Biochemist: The target is phospholipid methyltransferase, or possibly one domain of it. The binder, a 78-residue minibinder, covers a mostly nonpolar surface made of several helices and the loops near them, with a few arginines among the greasy side chains. Here are the two sequences.
Target: MRQTSSPLRAPFGKAGVWALAGASAAAAAAAWWATDSAPYPYAQHRLLDLPLPFLSWERLAEQLRPLPGERMLEIGPGTGLQSLQVAPRLGAEGRLDIVDIQQEMLDHVMRRADATGLDTIVPTLADARELPFEDATFDAAYLVTALGEIPDVPAALSELRRVLKPTGRLVVGEFFDRHQIRPAALARQANAVGLHVIRQSGPALSYFALLRPCTSGSEGRPQAGAADRRATTVDA
Starting binder: GLEEEARRFVRENAHLSPDEFFRRFAIFMDIKFLEAVIELARRGEATGEEVMRRFEEAHEIYIEGLELYLRLQREARQ

A model of the two together, with the target as the first chain:
Amino acid sequence: MRQTSSPLRAPFGKAGVWALAGASAAAAAAAWWATDSAPYPYAQHRLLDLPLPFLSWERLAEQLRPLPGERMLEIGPGTGLQSLQVAPRLGAEGRLDIVDIQQEMLDHVMRRADATGLDTIVPTLADARELPFEDATFDAAYLVTALGEIPDVPAALSELRRVLKPTGRLVVGEFFDRHQIRPAALARQANAVGLHVIRQSGPALSYFALLRPCTSGSEGRPQAGAADRRATTVDA
Amino acid sequence: GLEEEARRFVRENAHLSPDEFFRRFAIFMDIKFLEAVIELARRGEATGEEVMRRFEEAHEIYIEGLELYLRLQREARQ
């Protein structure tokens, strides 16, 4: 199959709903700009509060905070957008394992990585509900718009908990679409397998959640999550 | 077009660290996408289908720009 930029699974696979959210934000910005007549630069700070599509993907890095030398796991890399942004931040001594159930998707990402000279991305064909990695392997894991498409989310979360180091972290990014896992449901299902939500950022229709392993109990309560809706994580 | 503008942006900013470049390029691409949607709206053509087509185009250009940036960074380290 020839190279194609087809959005088979990643943000483009859910792009219809996500584009509608982005288009709504764009329409609001346009209306504001047209009625205010203010010079465009004066309006830009308010645009940063919108769920803008490309800046939203940059917010993954703010939650994940990749460090040089870390080994990370990405589930469902789609077009490779996050892969190309995360892997450089891990440095030459780091490693990004990408997992997908479709070989075609992995091949697409690897062709892009090869074209850029990134050699720290390692593909694995696997089902996220049964990951072929040892316990406590990864410093971090993340999924962007992928978790809601997995048939048995608790099974996938249990495997992610297993392969994460006890000091590790999980970042889940969910954008508005039919399969979006709501924040409360994520918190409950994660708690059941020993992960608890530490922080959530972004608007309700387009959020990132940071989760960590807990040593016991399913009572991980998102103490900051309800109060931390828009400003505090961006100001850091 | 937008492809040429994005490539120019990348080449002019290829010296920036990944953190700074990725953030600035995302802002650039968001502004360009907003401009495209505003133009569609002014012509009465801002349908969900047309906005989605413009988003898919911008997304591909964004990824290609990231690829170019990474390639230029690698070449500069040689």
Which contacts hold the two together at the outset?

Structural biologist: Helices 2 and 3 of the binder do the work. Target F54 is the hub, touched by binder A26, M29, D30, F55, A58, H59 and Y62. Around it, D19 forms a salt bridge with target R89, E60 and E67 do so with target R112, and L70 packs against L84, P88 and T116. All of this, outcomes included, is a structure prediction model's opinion of the interface; nobody has measured it in a lab.

Biochemist: Step 1 has two mutations: D to V at position 30 in helix 2, and M to F at position 52 in helix 3. How does it fare?

Structural biologist: Predicted binding is sharply reduced, and the starting design remains the incumbent. D30 packs on target L52 and F54 and hydrogen-bonds to the backbone of F54 and L55. Valine can't make those hydrogen bonds, which may be much of the problem. M52 has no steady contact to lose, but F52 may still contribute. The model no longer places the binder confidently, so new contacts can't be read.

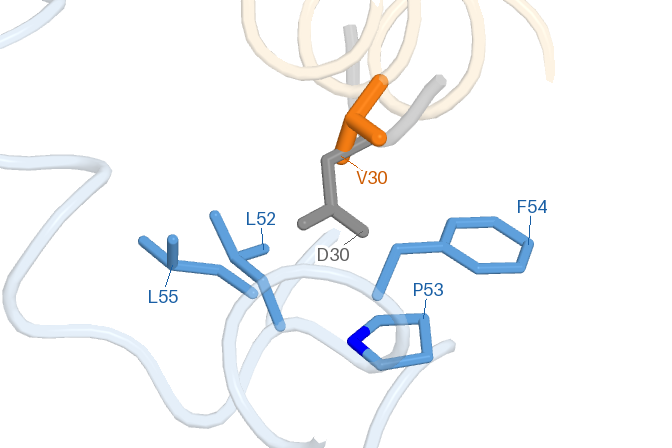
D30V, with the old side chain gray and the new one orange, laid onto the earlier pose beside target L52, P53, F54 and L55 in blue. These views use one predicted model apiece and draw its polar contacts as dashes; a bond that most other predictions lack is treated as absent in the text.

Biochemist: Step 2 changes E to R at position 56 and H to Q at position 59, both in helix 3.

Structural biologist: It ranks lower, so neither is kept. H59 packs on target F54, W57 and T79, whereas Q59 only grazes F54. Position 56 touches nothing steadily before or after. The binder also shifts, costing F55 its contact with F54 and I63 its contact with T79. Glutamine lacks histidine's aromatic ring, a likely reason for the thinner packing.

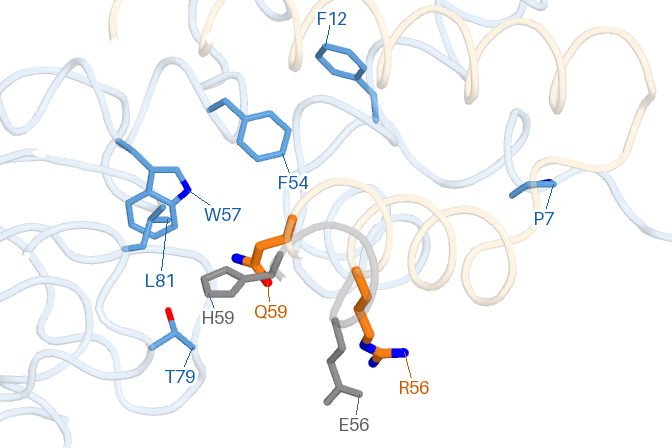
H59Q and E56R, near target P7, F12, F54, W57, T79 and L81.

Biochemist: Step 3 pairs P to H at position 18 in helix 2 with F to L at position 55 in helix 3.

Structural biologist: Computed binding goes up, and both mutations carry forward in a new incumbent. P18 merely brushes target R89, while H18 packs on P88. L55 keeps P53 and F54 but trades W57 for W18. Nearby, M52 gains W18, and H59 gains L81 and a hydrogen bond to T79 while losing F54. The smaller leucine may let its neighbours settle differently, though the two mutations can't be separated.

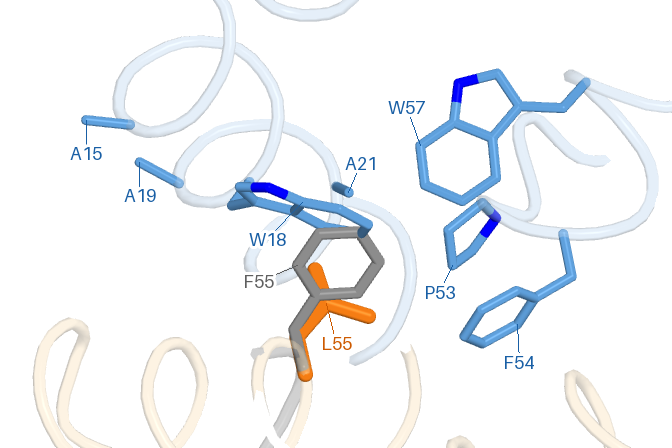
F55L, near target A15, W18, A19, A21, P53, F54 and W57.

Biochemist: Step 4 takes the new histidine, H to W at position 18, along with R to Q at position 74 in helix 3.

Structural biologist: The modelled interaction gets far weaker, and the incumbent stands. H18 packs on target P88; R74 packs on G117 and hydrogen-bonds to the backbone of T116. With both changed, no reliable placement emerges. Tryptophan's bulk may be too much beside P88, but the loss could also come from position 74.

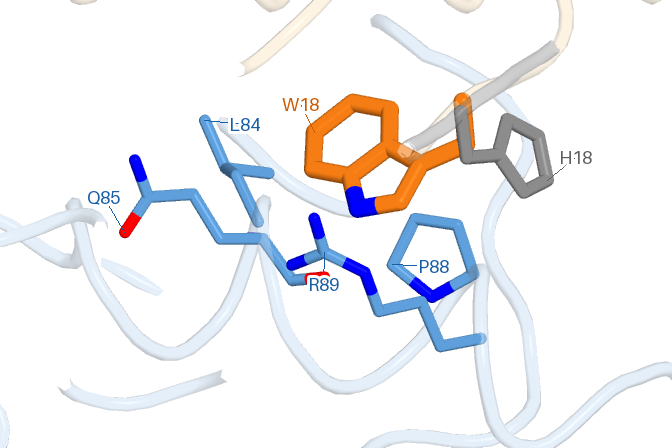
H18W laid onto the earlier pose, near target L84, Q85, P88 and R89.

Biochemist: Step 5 brings in F to E at position 33 in helix 2 and E to R at position 60 in helix 3.

Structural biologist: This pair is predicted to impair binding badly, and is dropped. F33 packs on target A25 and P53, and E60 has its salt bridge with R112. Arginine at 60 would set positive charge against positive charge, a plausible cause, but a charged residue at 33 is also a poor match for nonpolar neighbours. The prediction loses its confident pose, so the shares of blame stay unknown.

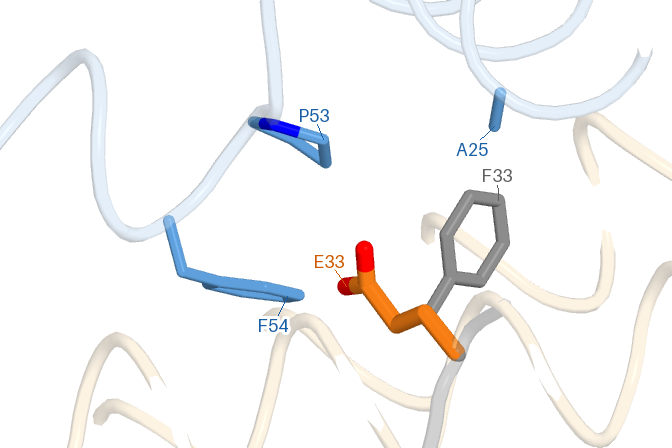
F33E laid onto the earlier pose, near target A25, P53 and F54.

Biochemist: Step 6 is I to T at position 38 in helix 2, with E to D at position 67 in helix 3.

Structural biologist: Computed binding goes down by a wide margin, and the incumbent is unchanged. I38 packs on target A29 and W32. E67 packs on R112 and T116 and forms a salt bridge with R112. Aspartate keeps the charge on a shorter side chain, so it may not reach as well, while threonine offers less greasy surface. Which matters more can't be told, as the docking is no longer trustworthy.

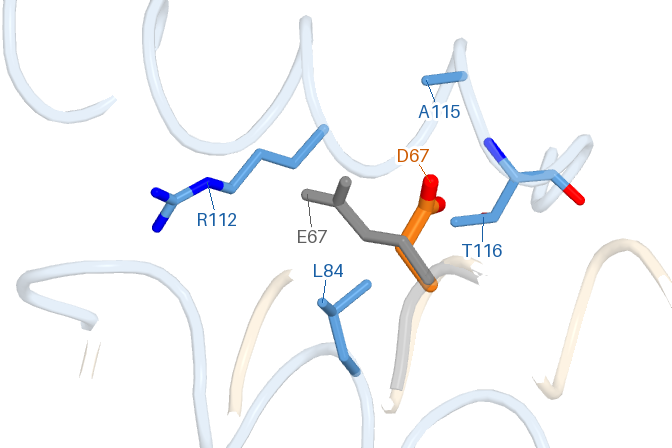
E67D laid onto the earlier pose, near target L84, R112, A115 and T116.

Biochemist: Step 7 makes two helix 2 mutations: F to Y at position 22 and V to S at position 37.

Structural biologist: Predicted binding is essentially unchanged, so the incumbent keeps its place. Y22 retains F22's packing on target Q85 and R89 and adds a hydrogen bond to the backbone of L84. S37 gives up V37's faint touch on target A26. Elsewhere, L34 gains target A26 and V51 gains A19, but M52 loses W18 and L66 loses Q85. The gains and losses may roughly cancel.

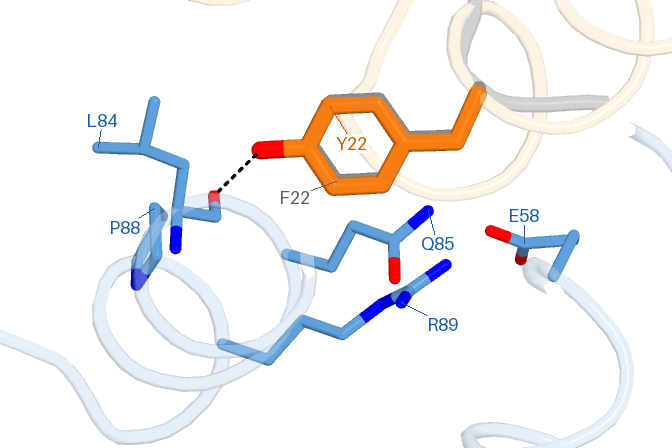
F22Y, with the old binder laid onto the new pose, near target E58, L84, Q85, P88 and R89.

Biochemist: Step 8 puts leucine at two helix 3 positions: M to L at 52 and H to L at 59.

Structural biologist: It ranks far lower, and neither leucine is kept. M52 packs on target A15 and W18. H59 packs on W18, W57, T79 and L81 and hydrogen-bonds to T79. Leucine can't make that hydrogen bond, a likely part of the cost, though M52L may matter too. The model can't settle on a pose for the pair.

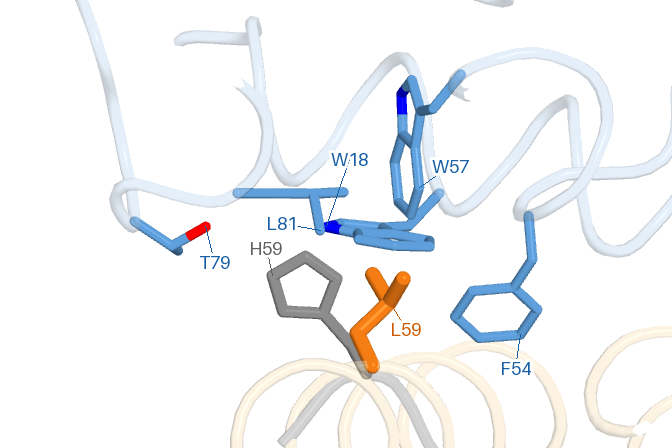
H59L laid onto the earlier pose, near target W18, F54, W57, T79 and L81.

Biochemist: Step 9 stays in helix 3, with I to L at position 63 and R to A at position 74.

Structural biologist: The pair is predicted to improve binding, and both mutations join the incumbent. L63 keeps the same partners as I63: target T79, L81 and R112. A74 gives up R74's packing on G117 and its hydrogen bond to the backbone of T116, which it now only skims. D30 gains P53 and L66 gains L84, while M52 and L55 both lose W18. These mixed changes don't clearly explain the gain.

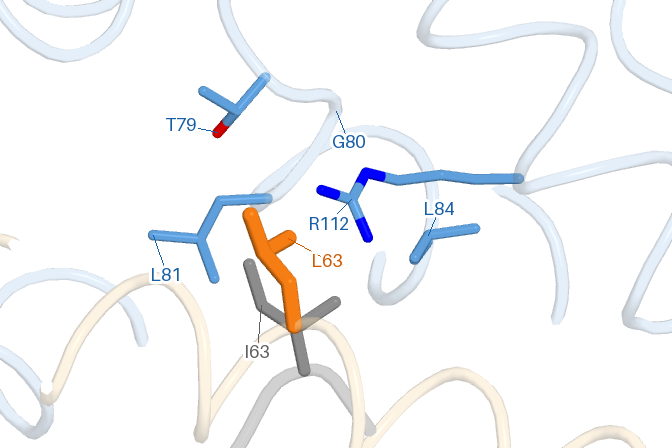
I63L, near target T79, G80, L81, L84 and R112.

Biochemist: Step 10 tries F to M at position 33 in helix 2 and L to F at position 70 in helix 3.

Structural biologist: Predicted binding is reduced, and the incumbent holds. F33 packs on target P53, but M33 has only a light touch on F54. F70 keeps P88 and T116 and loses L84. The pose shifts too: H18 picks up R89 while E67 loses its packing on R112. Phenylalanine's different size and shape may suit the spot at 70 less well than leucine, but M33 is an equal suspect.

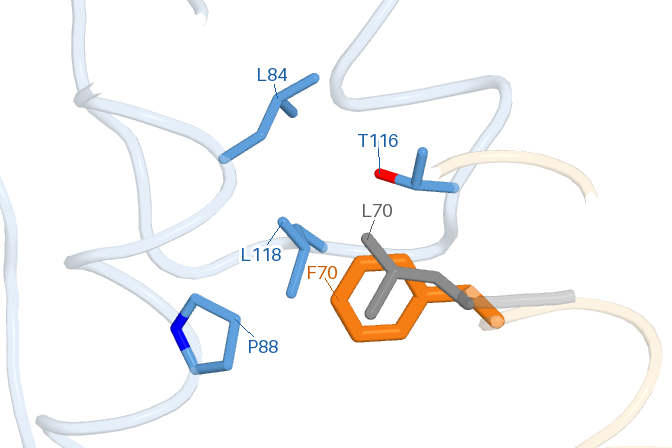
L70F, near target L84, P88, T116 and L118.

Biochemist: Step 11 has R to A at position 43 in helix 2 and Y to M at position 62 in helix 3.

Structural biologist: The modelled interaction gets stronger, and both mutations are carried forward. Position 43 has no steady target contact either way. M62 keeps Y62's packing on target F54 and L81 but drops its hydrogen bond to Q85. A flexible, nonpolar methionine may suit those two greasy residues, though the contacts alone don't show why losing a hydrogen bond should help.

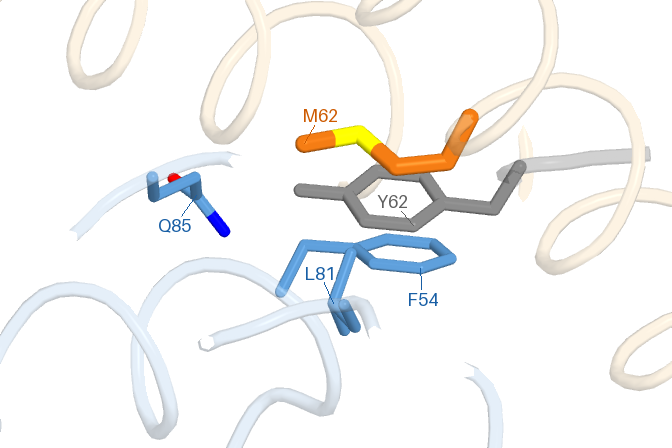
Y62M, near target F54, L81 and Q85.

Biochemist: Step 12 swaps A to Y at position 26 in helix 2 and E to W at position 60 in helix 3.

Structural biologist: Computed binding falls steeply, so the incumbent stays. A26 sits against target F54 and L55, and E60 pairs with R112. Tyrosine is much larger than alanine and may not fit there, while tryptophan has no charge to offer R112. Either could be responsible for the lost pose.

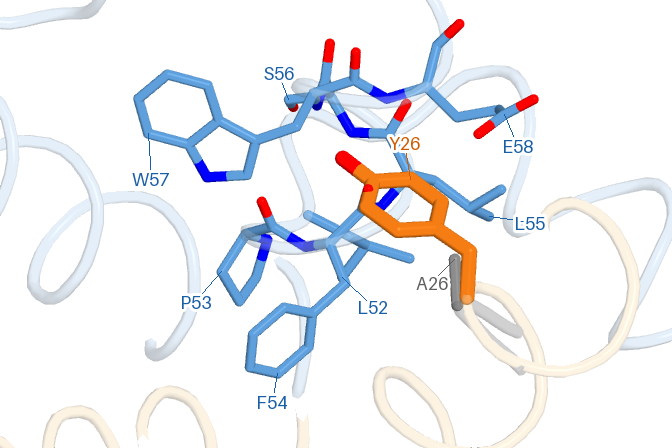
A26Y laid onto the earlier pose, near target L52, P53, F54, L55, S56, W57 and E58.

Biochemist: Step 13 holds two more helix 2 mutations: D to Q at position 19 and I to Y at position 31.

Structural biologist: This one is predicted to impair binding severely, and nothing is carried over. D19 has a salt bridge with target R89, which uncharged glutamine can't replace. I31 packs on L47, where tyrosine brings more bulk and a polar group. The charge loss is a reasonable suspect, but no confident arrangement remains to test it against.

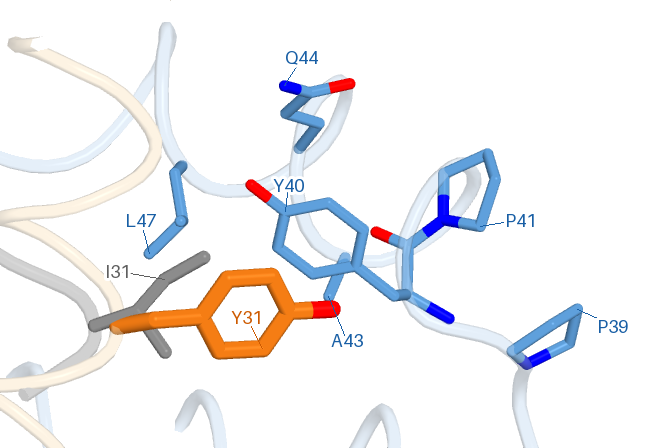
I31Y laid onto the earlier pose, near target P39, Y40, P41, A43, Q44 and L47.

Biochemist: Step 14 shortens two leucines to valine, L to V at position 34 in helix 2 and at position 63 in helix 3.

Structural biologist: It ranks lower, and the leucines stay. L34 packs on target A28 and L52; V34 touches G22 instead. V63 keeps L81 and R112 and even adds T79. The pose moves, and M52 loses V17. Valine's smaller side chain may fill these spots less well, with the clearer contact loss at 34.

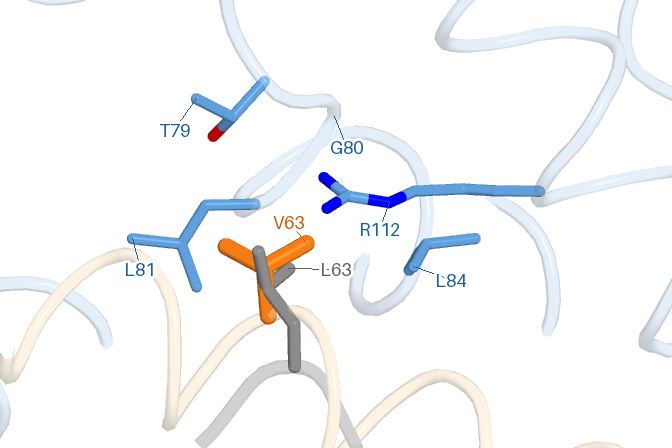
L63V, near target T79, G80, L81, L84 and R112.

Biochemist: Step 15 changes R to E at position 42 in helix 2 and M to Q at position 62 in helix 3.

Structural biologist: Predicted binding is reduced, and the incumbent survives. Q62 still packs on target F54 and L81, but its polar amide is probably a poorer match for them than methionine. E42 loses a slight touch on W32. Around them, D19 gains packing on R89 and F33 on F54, while F22 trades R89 for W57 and L34 loses L52.

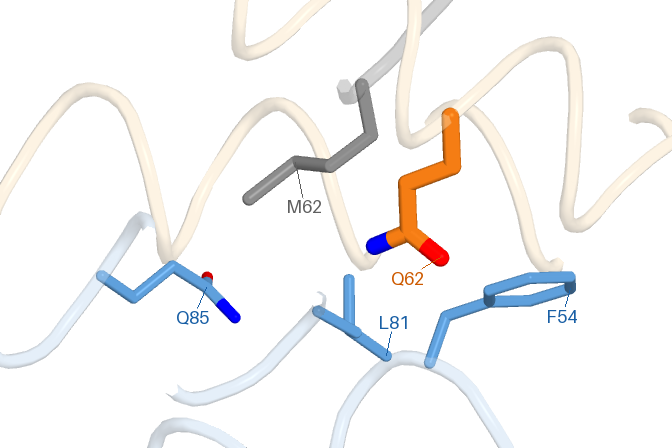
M62Q, near target F54, L81 and Q85.

Biochemist: Step 16 introduces two large aromatics, V to F at position 37 in helix 2 and E to W at position 67 in helix 3.

Structural biologist: The modelled interaction gets much weaker, and both are rejected. V37 packs on target A25. E67 packs on R112 and T116 and has its salt bridge with R112, which tryptophan can't form. That lost charge pairing is a likely contributor, though F37 may crowd A25. The complex is no longer confidently placed.

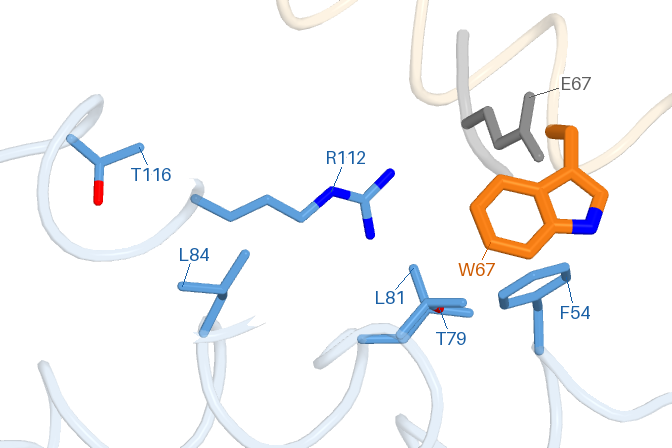
E67W, near target F54, T79, L81, L84, R112 and T116.

Biochemist: Step 17 returns to two familiar positions: A to L at 26 and E to I at 67.

Structural biologist: Computed binding drops heavily, leaving the incumbent alone. Leucine is bulkier than the alanine that packs on target F54 and L55, and isoleucine can't pair with R112. Either change could undo the pose, and this step doesn't separate them.

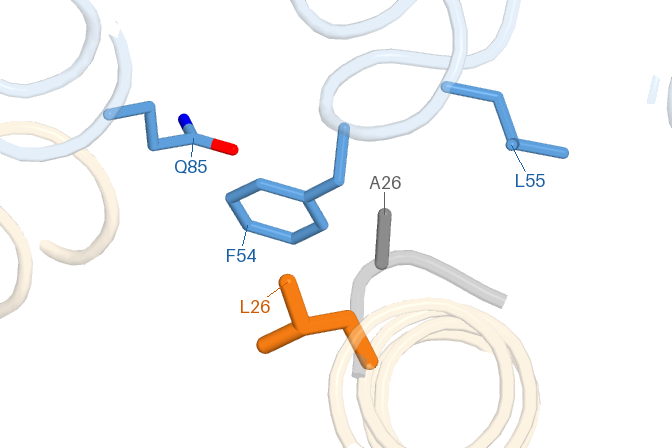
A26L laid onto the earlier pose, near target F54, L55 and Q85.

Biochemist: Step 18 is M to D at position 52 and L to A at position 70, both in helix 3.

Structural biologist: It ranks far lower, and the incumbent remains. M52 packs on target V17 and W18, a poor setting for a charged aspartate. L70 packs on L84, P88 and T116, and alanine has much less surface to cover them. Both losses are plausible causes, with no dependable pose to decide between them.

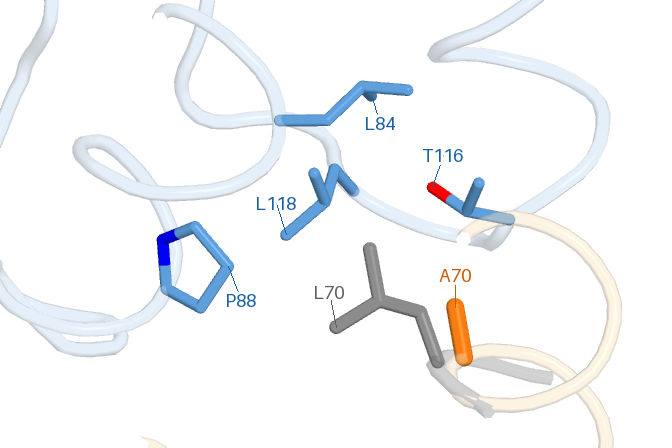
L70A laid onto the earlier pose, near target L84, P88, T116 and L118.

Biochemist: Which design finishes on top?

Structural biologist: The one from step 11, carrying P18H, R43A, F55L, Y62M, I63L and R74A. Its predicted binding is far better than the starting design's, and its modelled interface is confident.
Final binder: GLEEEARRFVRENAHLSHDEFFRRFAIFMDIKFLEAVIELARAGEATGEEVMRRLEEAHEIMLEGLELYLRLQAEARQ

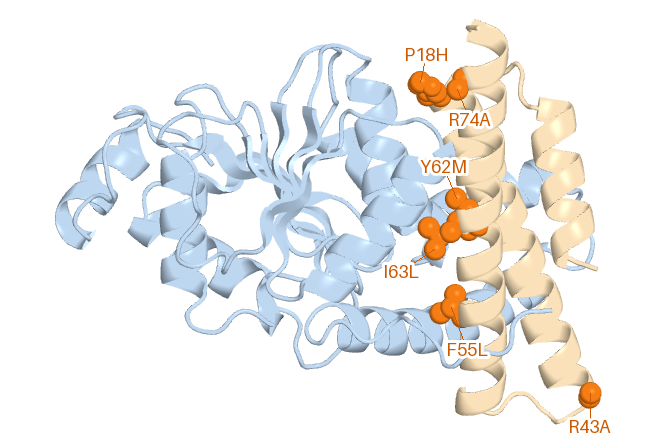
The whole final complex, target pale blue and binder pale orange, with the side chains that differ from the start as orange spheres.

Biochemist: So what does this target want from a binder?

Structural biologist: The predictions favor a nonpolar core around target F54, framed by acids that meet its arginines. At 26, a small alanine is favored against F54 and L55; both larger replacements fail, though each has a partner mutation. D30 is worth keeping for its hydrogen bonds to the F54 and L55 backbone. Leucine at 55, 63 and 70, and methionine at 62, suit the greasy patches, and 59 favors histidine over glutamine or leucine. Methionine at 52 and phenylalanine at 33 also outlast every replacement tried.

For charge, the predictions favor D19 facing R89, and E60 and E67 facing R112. Every replacement at 60 and 67 comes with a large predicted loss, even aspartate at 67, but always alongside another mutation. What to avoid, then, is bulk at 26, charge in the nonpolar contacts at 33 and 52, and loss of the acids facing the arginines. Since the mutations come in pairs, single changes would be the way to learn how much each position matters.